The target is a putative transcriptional regulator from Faecalicoccus.

Target sequence: MIPTQQLLELLKGSASLPEILQQIPDLDFPGYLQSLMELHDLKKNEIIAKTNIQRNYAYQIFDGSKHPGRDKVLQIAIAMRLDLHQTNNLLALSNNGSLYAKVKEDAILIYAIHHHYDLMKTNELLDAHGLKILD

Starting nanobody, numbered sequentially along the chain: QVQLVESGGALVQPGGSLRLSCAASGFTVSKDNMRWYRQAPGKEREWVAGIRSTGSITSYEDSVKGRFTISRDDARNTVYLQMNSLKPEDTAVYYCAKAELIFGYIIKTYWGQGTQVTVSS

Folding the sequences together gives this model.
């Protein structure tokens, strides 16, 4: 995905709007998920097994028939061991708020993501700081 | 320009070991997801192992888990596949590969020329 800052600079500059729009990919949430699975050599069932999402609902998230909330997207990102950039792209494509390091809950999640914690360890860290776990 | 050059393929006895090397140029291996594939005669190319740029996360096809180890040497810009306890079914041409992404999609895969591994029973 084109970096957001690079796209913003194009929008502020002198390039024509149609030319800029051609550089914005026609990506959707399930399409990006599929791309990440291919990039990281992951199978859908292996990802789902590492989440706390009900199995049928999780498959519907992957095929695009259900629109997941933030907690579900974060569980999937953690299960896939995505980096922060990929996680925030998934959140944006599902119309959820991106992780922002100056918010305590998000800082904990960024820390867990960077250190490749699994869901159980991430939830232990959230709980230890009095925060709602990813369910 | 991106280039991948595999080496280290040889004829070995069952139970033997080999280390394959993939020398990369035109990009930095530590900043990419690097992969090994293999293709046996008359079969489709299949994924064997991968190493991610982030955190050196590694993954393996089920039939090679515990026997094969992917690693990288950032100073030499080289990826390795250590193959232990080799079996006749491991006989194949082994390819190193990397994907190029645009907008989150794989648009192209760069392949090396391959190196032949033969495990004679």
């Amino acid at each position: 995905m084109i970096p957001t800052q690079q796209l913003l600079e194009l929008l502020k500059g002198s390039a024509s709007l149609p030319e800029i729009l051609q550089q914005i990919p026609d990506l959707d949430f399930p399409g990006y998920l599929q791309s990440l699975m291919e990039l990281h050599d992951l199978k859908k069932n292996e990802i789902i097994a590492k989440t706390n999402i009900q199995r049928n609902y999780a498959y519907q998230i992957f095929d695009g028939s259900k629109h997941p909330g933030r907690d579900k997207v974060l569980q999937i990102a953690i299960a896939m061991r995505l980096d922060l950039h990929q996680t925030n792209n998934l959140l944006a494509l599902s119309n959820n708020g991106s992780l922002y390091a100056k918010v305590k809950e998000d800082a904990i999640l960024i820390y867990a993501i960077h250190h490749h914690y699994d869901l159980m360890k991430t939830n232990e860290l959230l709980d230890a700081h009095g925060l709602k776990i990813l369910d | 320009q991106v280039q991948l050059v595999e080496s280290g393929g040889a004829l070995v006895q069952p139970g033997g070991s080999l280390r394959l090397s993939c020398a990369a140029s035109g990009f930095t291996v530590s900043k990419d997801n690097m992969r090994w594939y293999r293709q046996a005669p008359g079969k489709e190319r299949e994924w064997v192992a991968g190493i991610r740029s982030t955190g050196s996360i590694t993954s393996y096809e089920d039939s090679v888990k515990g026997r094969f180890t992917i690693s990288r040497d950032d100073a030499r810009n080289t990826v390795y596949l250590q193959m232990n306890s080799l079996k006749p079914e491991d006989t194949a041409v082994y390819y190193c590969a990397k994907a190029e992404l645009i907008f989150g999609y794989i648009i192209k895969t760069y392949w090396g020329q391959g190196t032949q591994v033969t495990v004679s029973s």

All structures and binding effects described here are computational predictions, not experimental measurements.

Trial 1 makes the swaps Asp32Ser, Asn33Ser, Leu101Val and Tyr105Phe in the starting nanobody, which is then predicted to bind far worse. Originally, Asn33 in CDR1 hydrogen-bonds to the target's His40 and Leu39 backbone, while CDR3 residues Leu101 and Tyr105 rest against target Leu39 and Leu27. The variant has no reliable pose; its shorter serine and valine may fail to reach those partners.

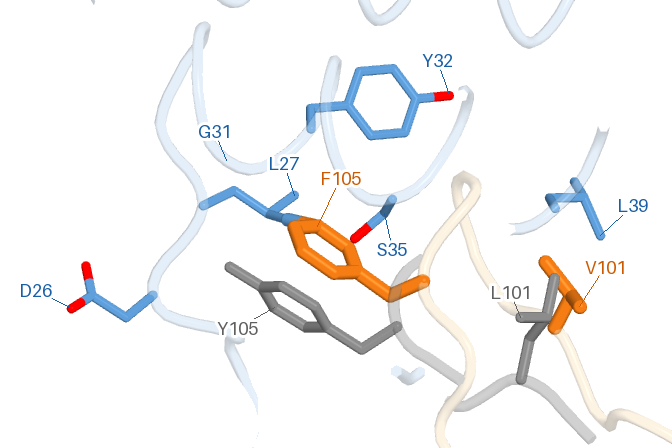
Tyr105Phe and Leu101Val, with old side chains in gray, new ones in orange, and target residues including Leu27 and Leu39 in blue. Only one of the repeated predictions is pictured each time, with dashes for its possible hydrogen bonds; only those that persist from model to model count as bonds in the text.

Trial 2, Gly50Tyr with Thr54Ser in CDR2, is computed to be strongly unfavorable. Both original residues only graze the target, Gly50 at target Asp41. A tyrosine ring might crowd that spot, though no dependable structure emerges to confirm it.

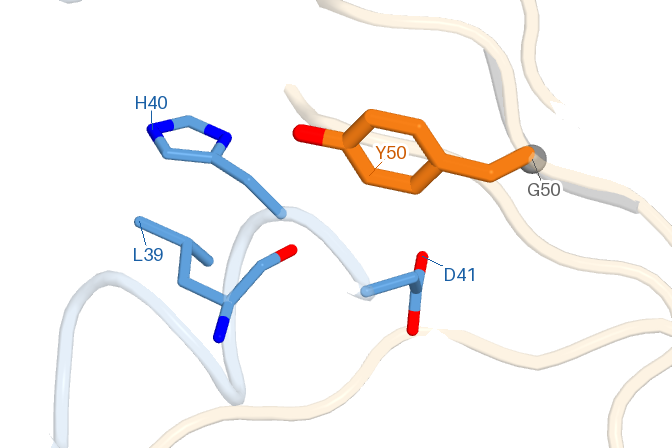
Gly50Tyr, overlaid on the earlier pose beside target Leu39, His40 and Asp41.

In trial 3, Tyr105Leu and Ile107Val are expected to enhance affinity. Leucine lies against target Leu27 as tyrosine did, and binder position 107 makes no lasting contact either way, so the contacts leave the gain unexplained. This becomes the current lead.

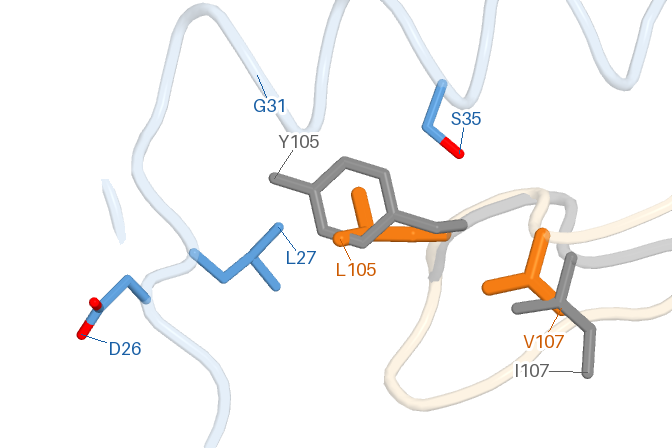
Tyr105Leu and Ile107Val, shown with target Leu27, Gly31 and Ser35.

Trial 4 pairs Ala99Asp with Leu105Thr and is expected to reduce affinity sharply. The lead's Ala99 brushes target Leu39, and its Leu105 meets target Leu27. The variant cannot be placed reliably, perhaps because the aspartate repels the target's acidic Glu38 and Asp41.

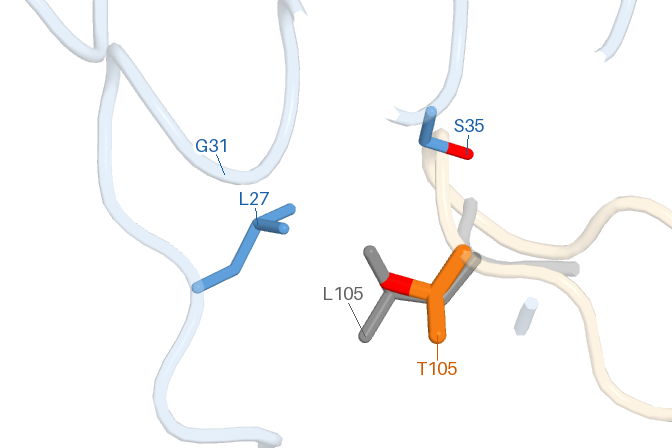
Leu105Thr, superimposed on the earlier pose near target Leu27, Gly31 and Ser35.

With Arg35Ser and Phe103Leu, trial 5 is predicted to bind much worse. Binder Arg35 forms a salt bridge with target Asp41 and bonds to the neighboring Glu38 backbone, while binder Phe103 covers target Ile2, Gln23 and Pro25. The smaller replacements plausibly surrender both anchors, although their placement is uncertain.

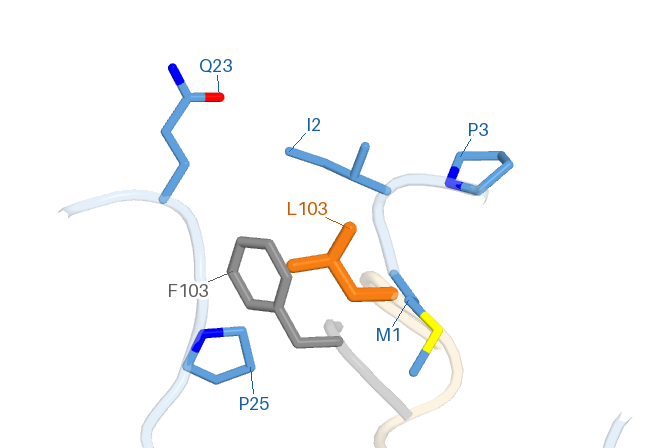
Phe103Leu, laid onto the earlier pose by target Ile2, Gln23 and Pro25.

Trial 6 combines Lys31Thr, Asn33Ser, Leu101Ile and Leu105Phe, a set computed to be highly unfavorable. No convincing complex results. Serine may lose Asn33's hydrogen bonds to target Leu39 and His40, but four simultaneous swaps obscure the cause.

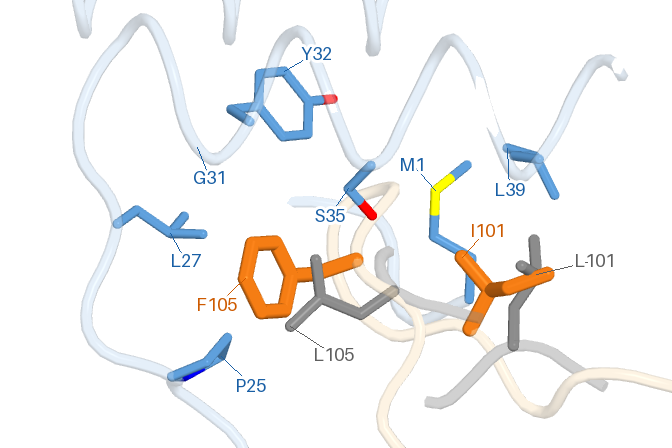
Leu105Phe and Leu101Ile near target Leu27, Ser35 and Leu39.

Leu101Phe and Gly104Ala, in trial 7, are expected to reduce affinity greatly. In the current lead, Leu101 touches target Leu39 and the Gly104 backbone hydrogen-bonds to target Ser35. Extra bulk at either position could distort the loop, though the new geometry is unresolved.

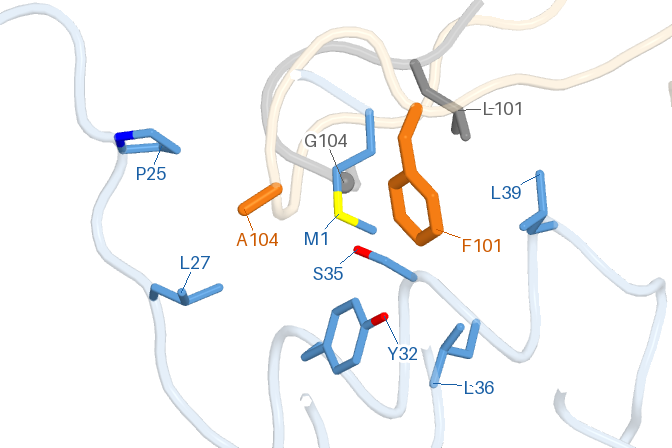
Leu101Phe and Gly104Ala beside target Ser35, Leu36 and Leu39.

Trial 8 introduces Asn33Thr, Arg52Tyr, Thr54Tyr and Leu101Phe, and is predicted to bind worse. The nanobody moves to another surface: Thr33 and the Tyr54 backbone bond to target Asp127, Tyr52 meets target Asn123, Asp127 and Ile133, and Phe101 meets target Glu124 and Leu125. These apparently do not repay the loss of the original network, including Arg52's bonds to the backbone of target Met80 and Arg81.

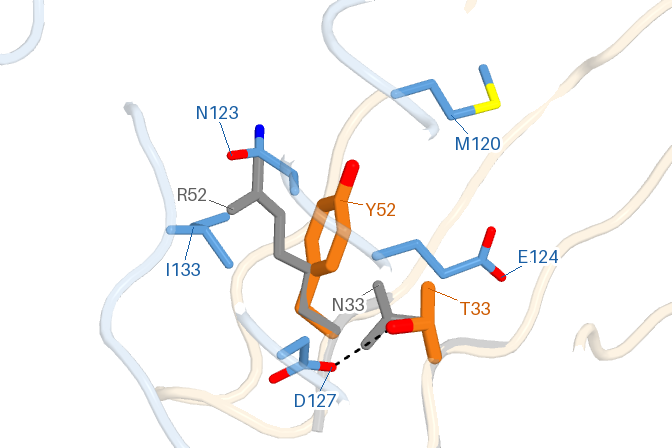
Arg52Tyr and Asn33Thr near target Asn123, Glu124 and Asp127, with the old binder overlaid on the new pose.

For trial 9, Leu101Tyr and Phe103Ile are computed to be very unfavorable. No trustworthy pose remains. Tyrosine may be too large beside target Leu39, and isoleucine may not reproduce the phenyl ring's broad contact around target Pro25.

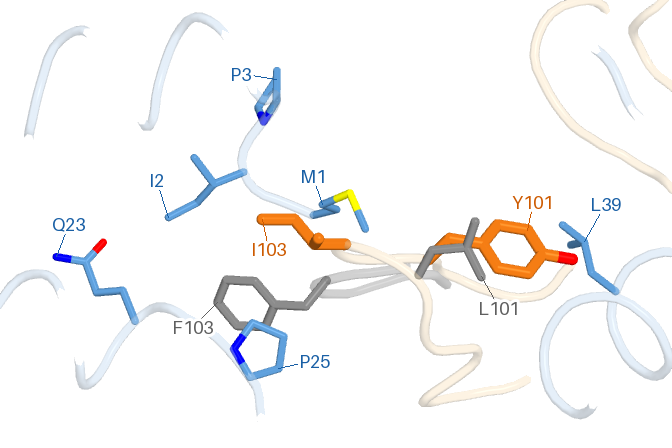
Phe103Ile and Leu101Tyr, placed on the earlier pose with target Ile2, Pro25 and Leu39.

Trial 10 brings in Ala99Lys and Leu101Ile and is predicted to bind better. Where alanine only skimmed the target, the long, positive lysine forms a salt bridge with target Glu38. Ile101 keeps target Leu39 and adds target Ser35, which also bonds to binder Leu105's backbone. These gains seem to outweigh lost hydrogen bonds from binder Arg35 and Trp47. Both swaps enter the current lead.

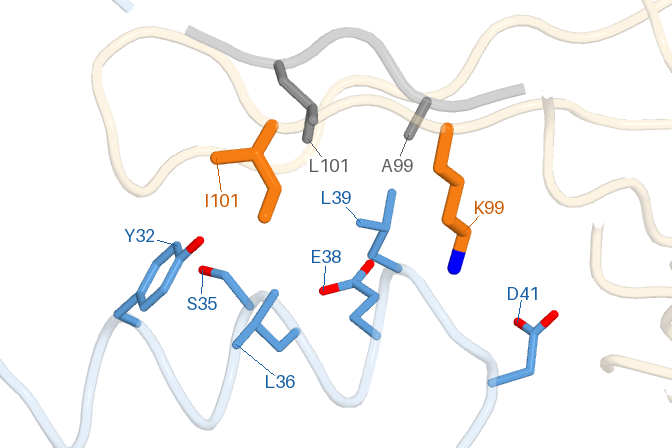
Leu101Ile and Ala99Lys with target Ser35, Glu38, Leu39 and Asp41.

In trial 11, Arg35Tyr and Ile101Leu are expected to leave affinity about unchanged. Tyrosine keeps arginine's bond to the target's Leu39 backbone but trades the Asp41 salt bridge for packing, and leucine loses target Ser35. Binder Trp47 regains its bond to target Asp41, which may help compensate. The current lead stays.

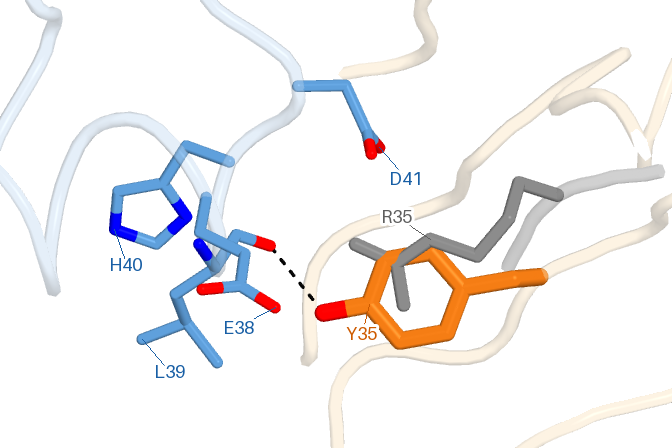
Arg35Tyr alongside target Glu38 through Asp41.

Trial 12 applies Lys99Ala, Ile101Phe, Ile102Phe and Leu105Tyr, and the result is predicted to bind far worse. Alanine cannot keep the salt bridge to target Glu38, and three added rings may overcrowd CDR3. The pose is too uncertain to separate these effects.

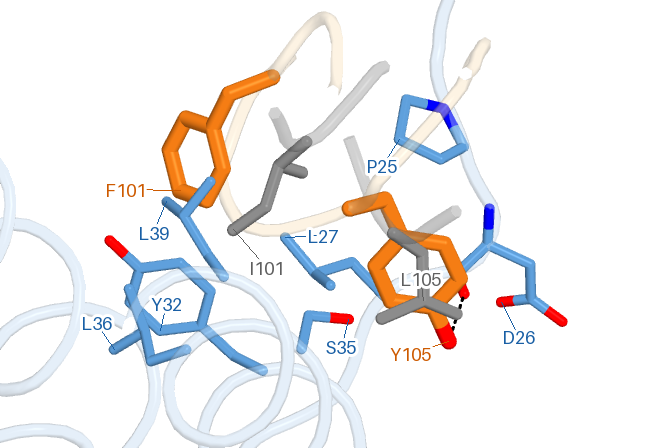
Leu105Tyr and Ile101Phe near target Leu27, Ser35 and Leu39.

The swaps of trial 13, Ile101Val and Leu105Phe, are computed to be unfavorable. Val101 retains target Leu39 but loses target Ser35. Phe105 retains target Leu27 but gives up target Gly31 and its own backbone bond to Ser35. New contacts from binder Phe103 and Gly104 apparently fall short of compensating.

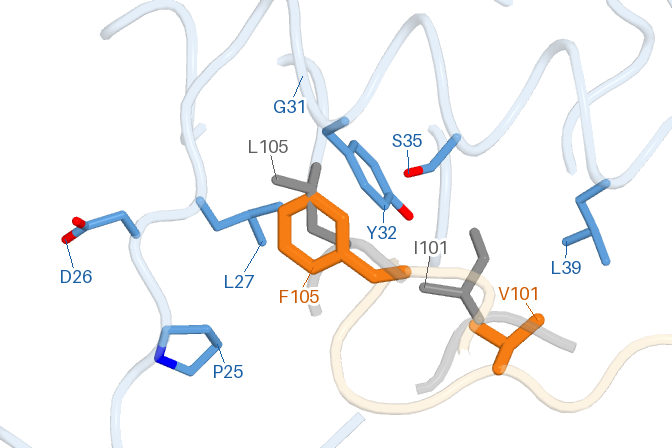
Leu105Phe and Ile101Val with target Leu27, Gly31, Ser35 and Leu39.

Trial 14, comprising Asn33Met, Arg35Asn, Arg52Tyr and Thr54Ser, is expected to reduce affinity severely. It replaces the side chains bonding to target Leu39, His40, Asp41, Met80 and Arg81 all at once, which probably explains why no credible pose is found.

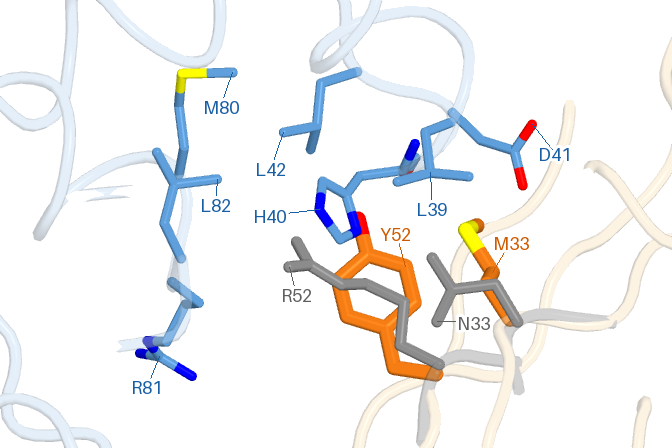
Arg52Tyr and Asn33Met, overlaid on the earlier pose by target His40, Met80 and Arg81.

Trial 15, comprising Gly55Pro, Ile102Leu, Leu105Asn and Lys108Arg, is computed to be favorable. Asn105 preserves leucine's contacts with target Leu27, Gly31 and Ser35, and its amide adds a hydrogen bond to the target's Tyr32 backbone. The other three residues make little or no contact, so that bond is a plausible contributor, though it is not tested alone. All four join the current lead.

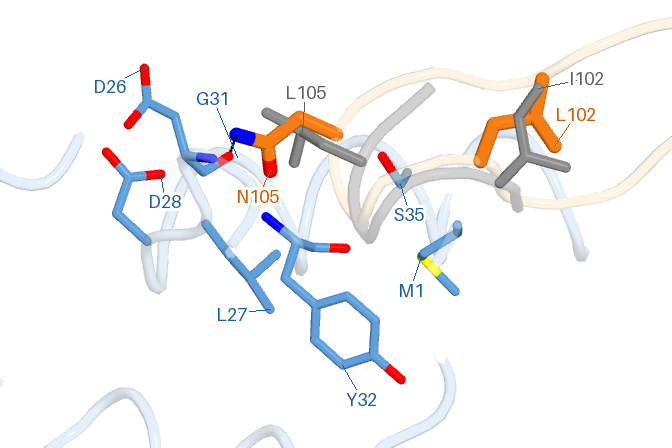
Leu105Asn and Ile102Leu with target Met1, Leu27, Gly31 and Tyr32.

With Arg52Gln and Asn105Met, trial 16 is predicted to bind much worse. Methionine lacks the amide that bonds to target Tyr32, and glutamine probably cannot span target His40, Met80 and Arg81 as arginine does. The variant's own contacts cannot be assigned with confidence.

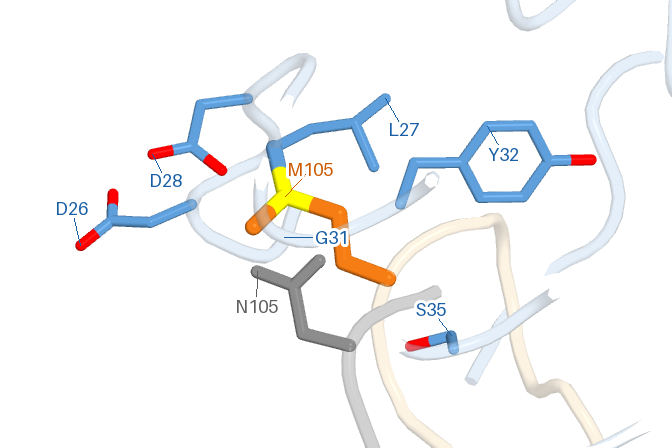
Asn105Met beside target Leu27, Gly31, Tyr32 and Ser35.

The best design is that of trial 15, predicted to bind far better than the start, with moderate confidence in its interface. It carries Gly55Pro, Ala99Lys, Leu101Ile, Ile102Leu, Tyr105Asn, Ile107Val and Lys108Arg.

Final sequence: QVQLVESGGALVQPGGSLRLSCAASGFTVSKDNMRWYRQAPGKEREWVAGIRSTPSITSYEDSVKGRFTISRDDARNTVYLQMNSLKPEDTAVYYCAKKEILFGNIVRTYWGQGTQVTVSS

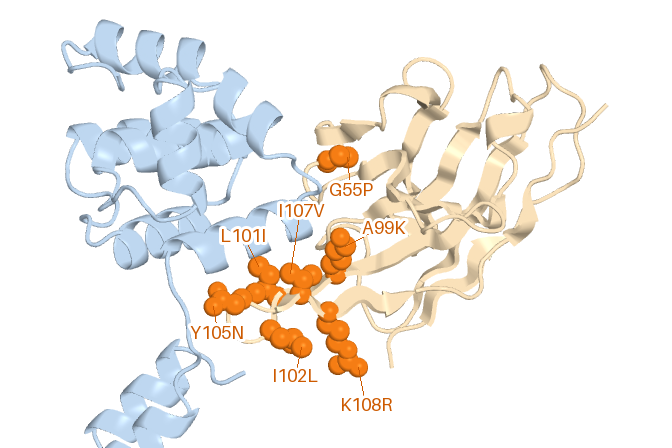
The final complex, with the target pale blue, the binder pale orange, and side chains changed from the start as orange spheres.

The predictions favor a binder that offers hydrogen bonds and positive charge to the target's Glu38 to Asp41 stretch. Binder Asn33, Arg35, Trp47 and Lys99 supply these, although tyrosine at 35 is tolerated alongside Leu101. Binder Arg52 links target His40 to the Met80 and Arg81 backbone, with binder Thr54 and Ile57 against target His116.

Along the target helix from Gly31 to Leu39, the favored CDR3 has medium aliphatic side chains at 101 and 107, glycine at 104 and a compact amide at 105, while its Phe103 rests on target Pro25. The predictions disfavor designs that replace binder Asn33, Arg52 or Phe103, shorten Arg35, put an acid at 99, or place aromatic rings at 50, 101 or 105. Each of these cautions rests on combined swaps, so the cost of any single one remains uncertain.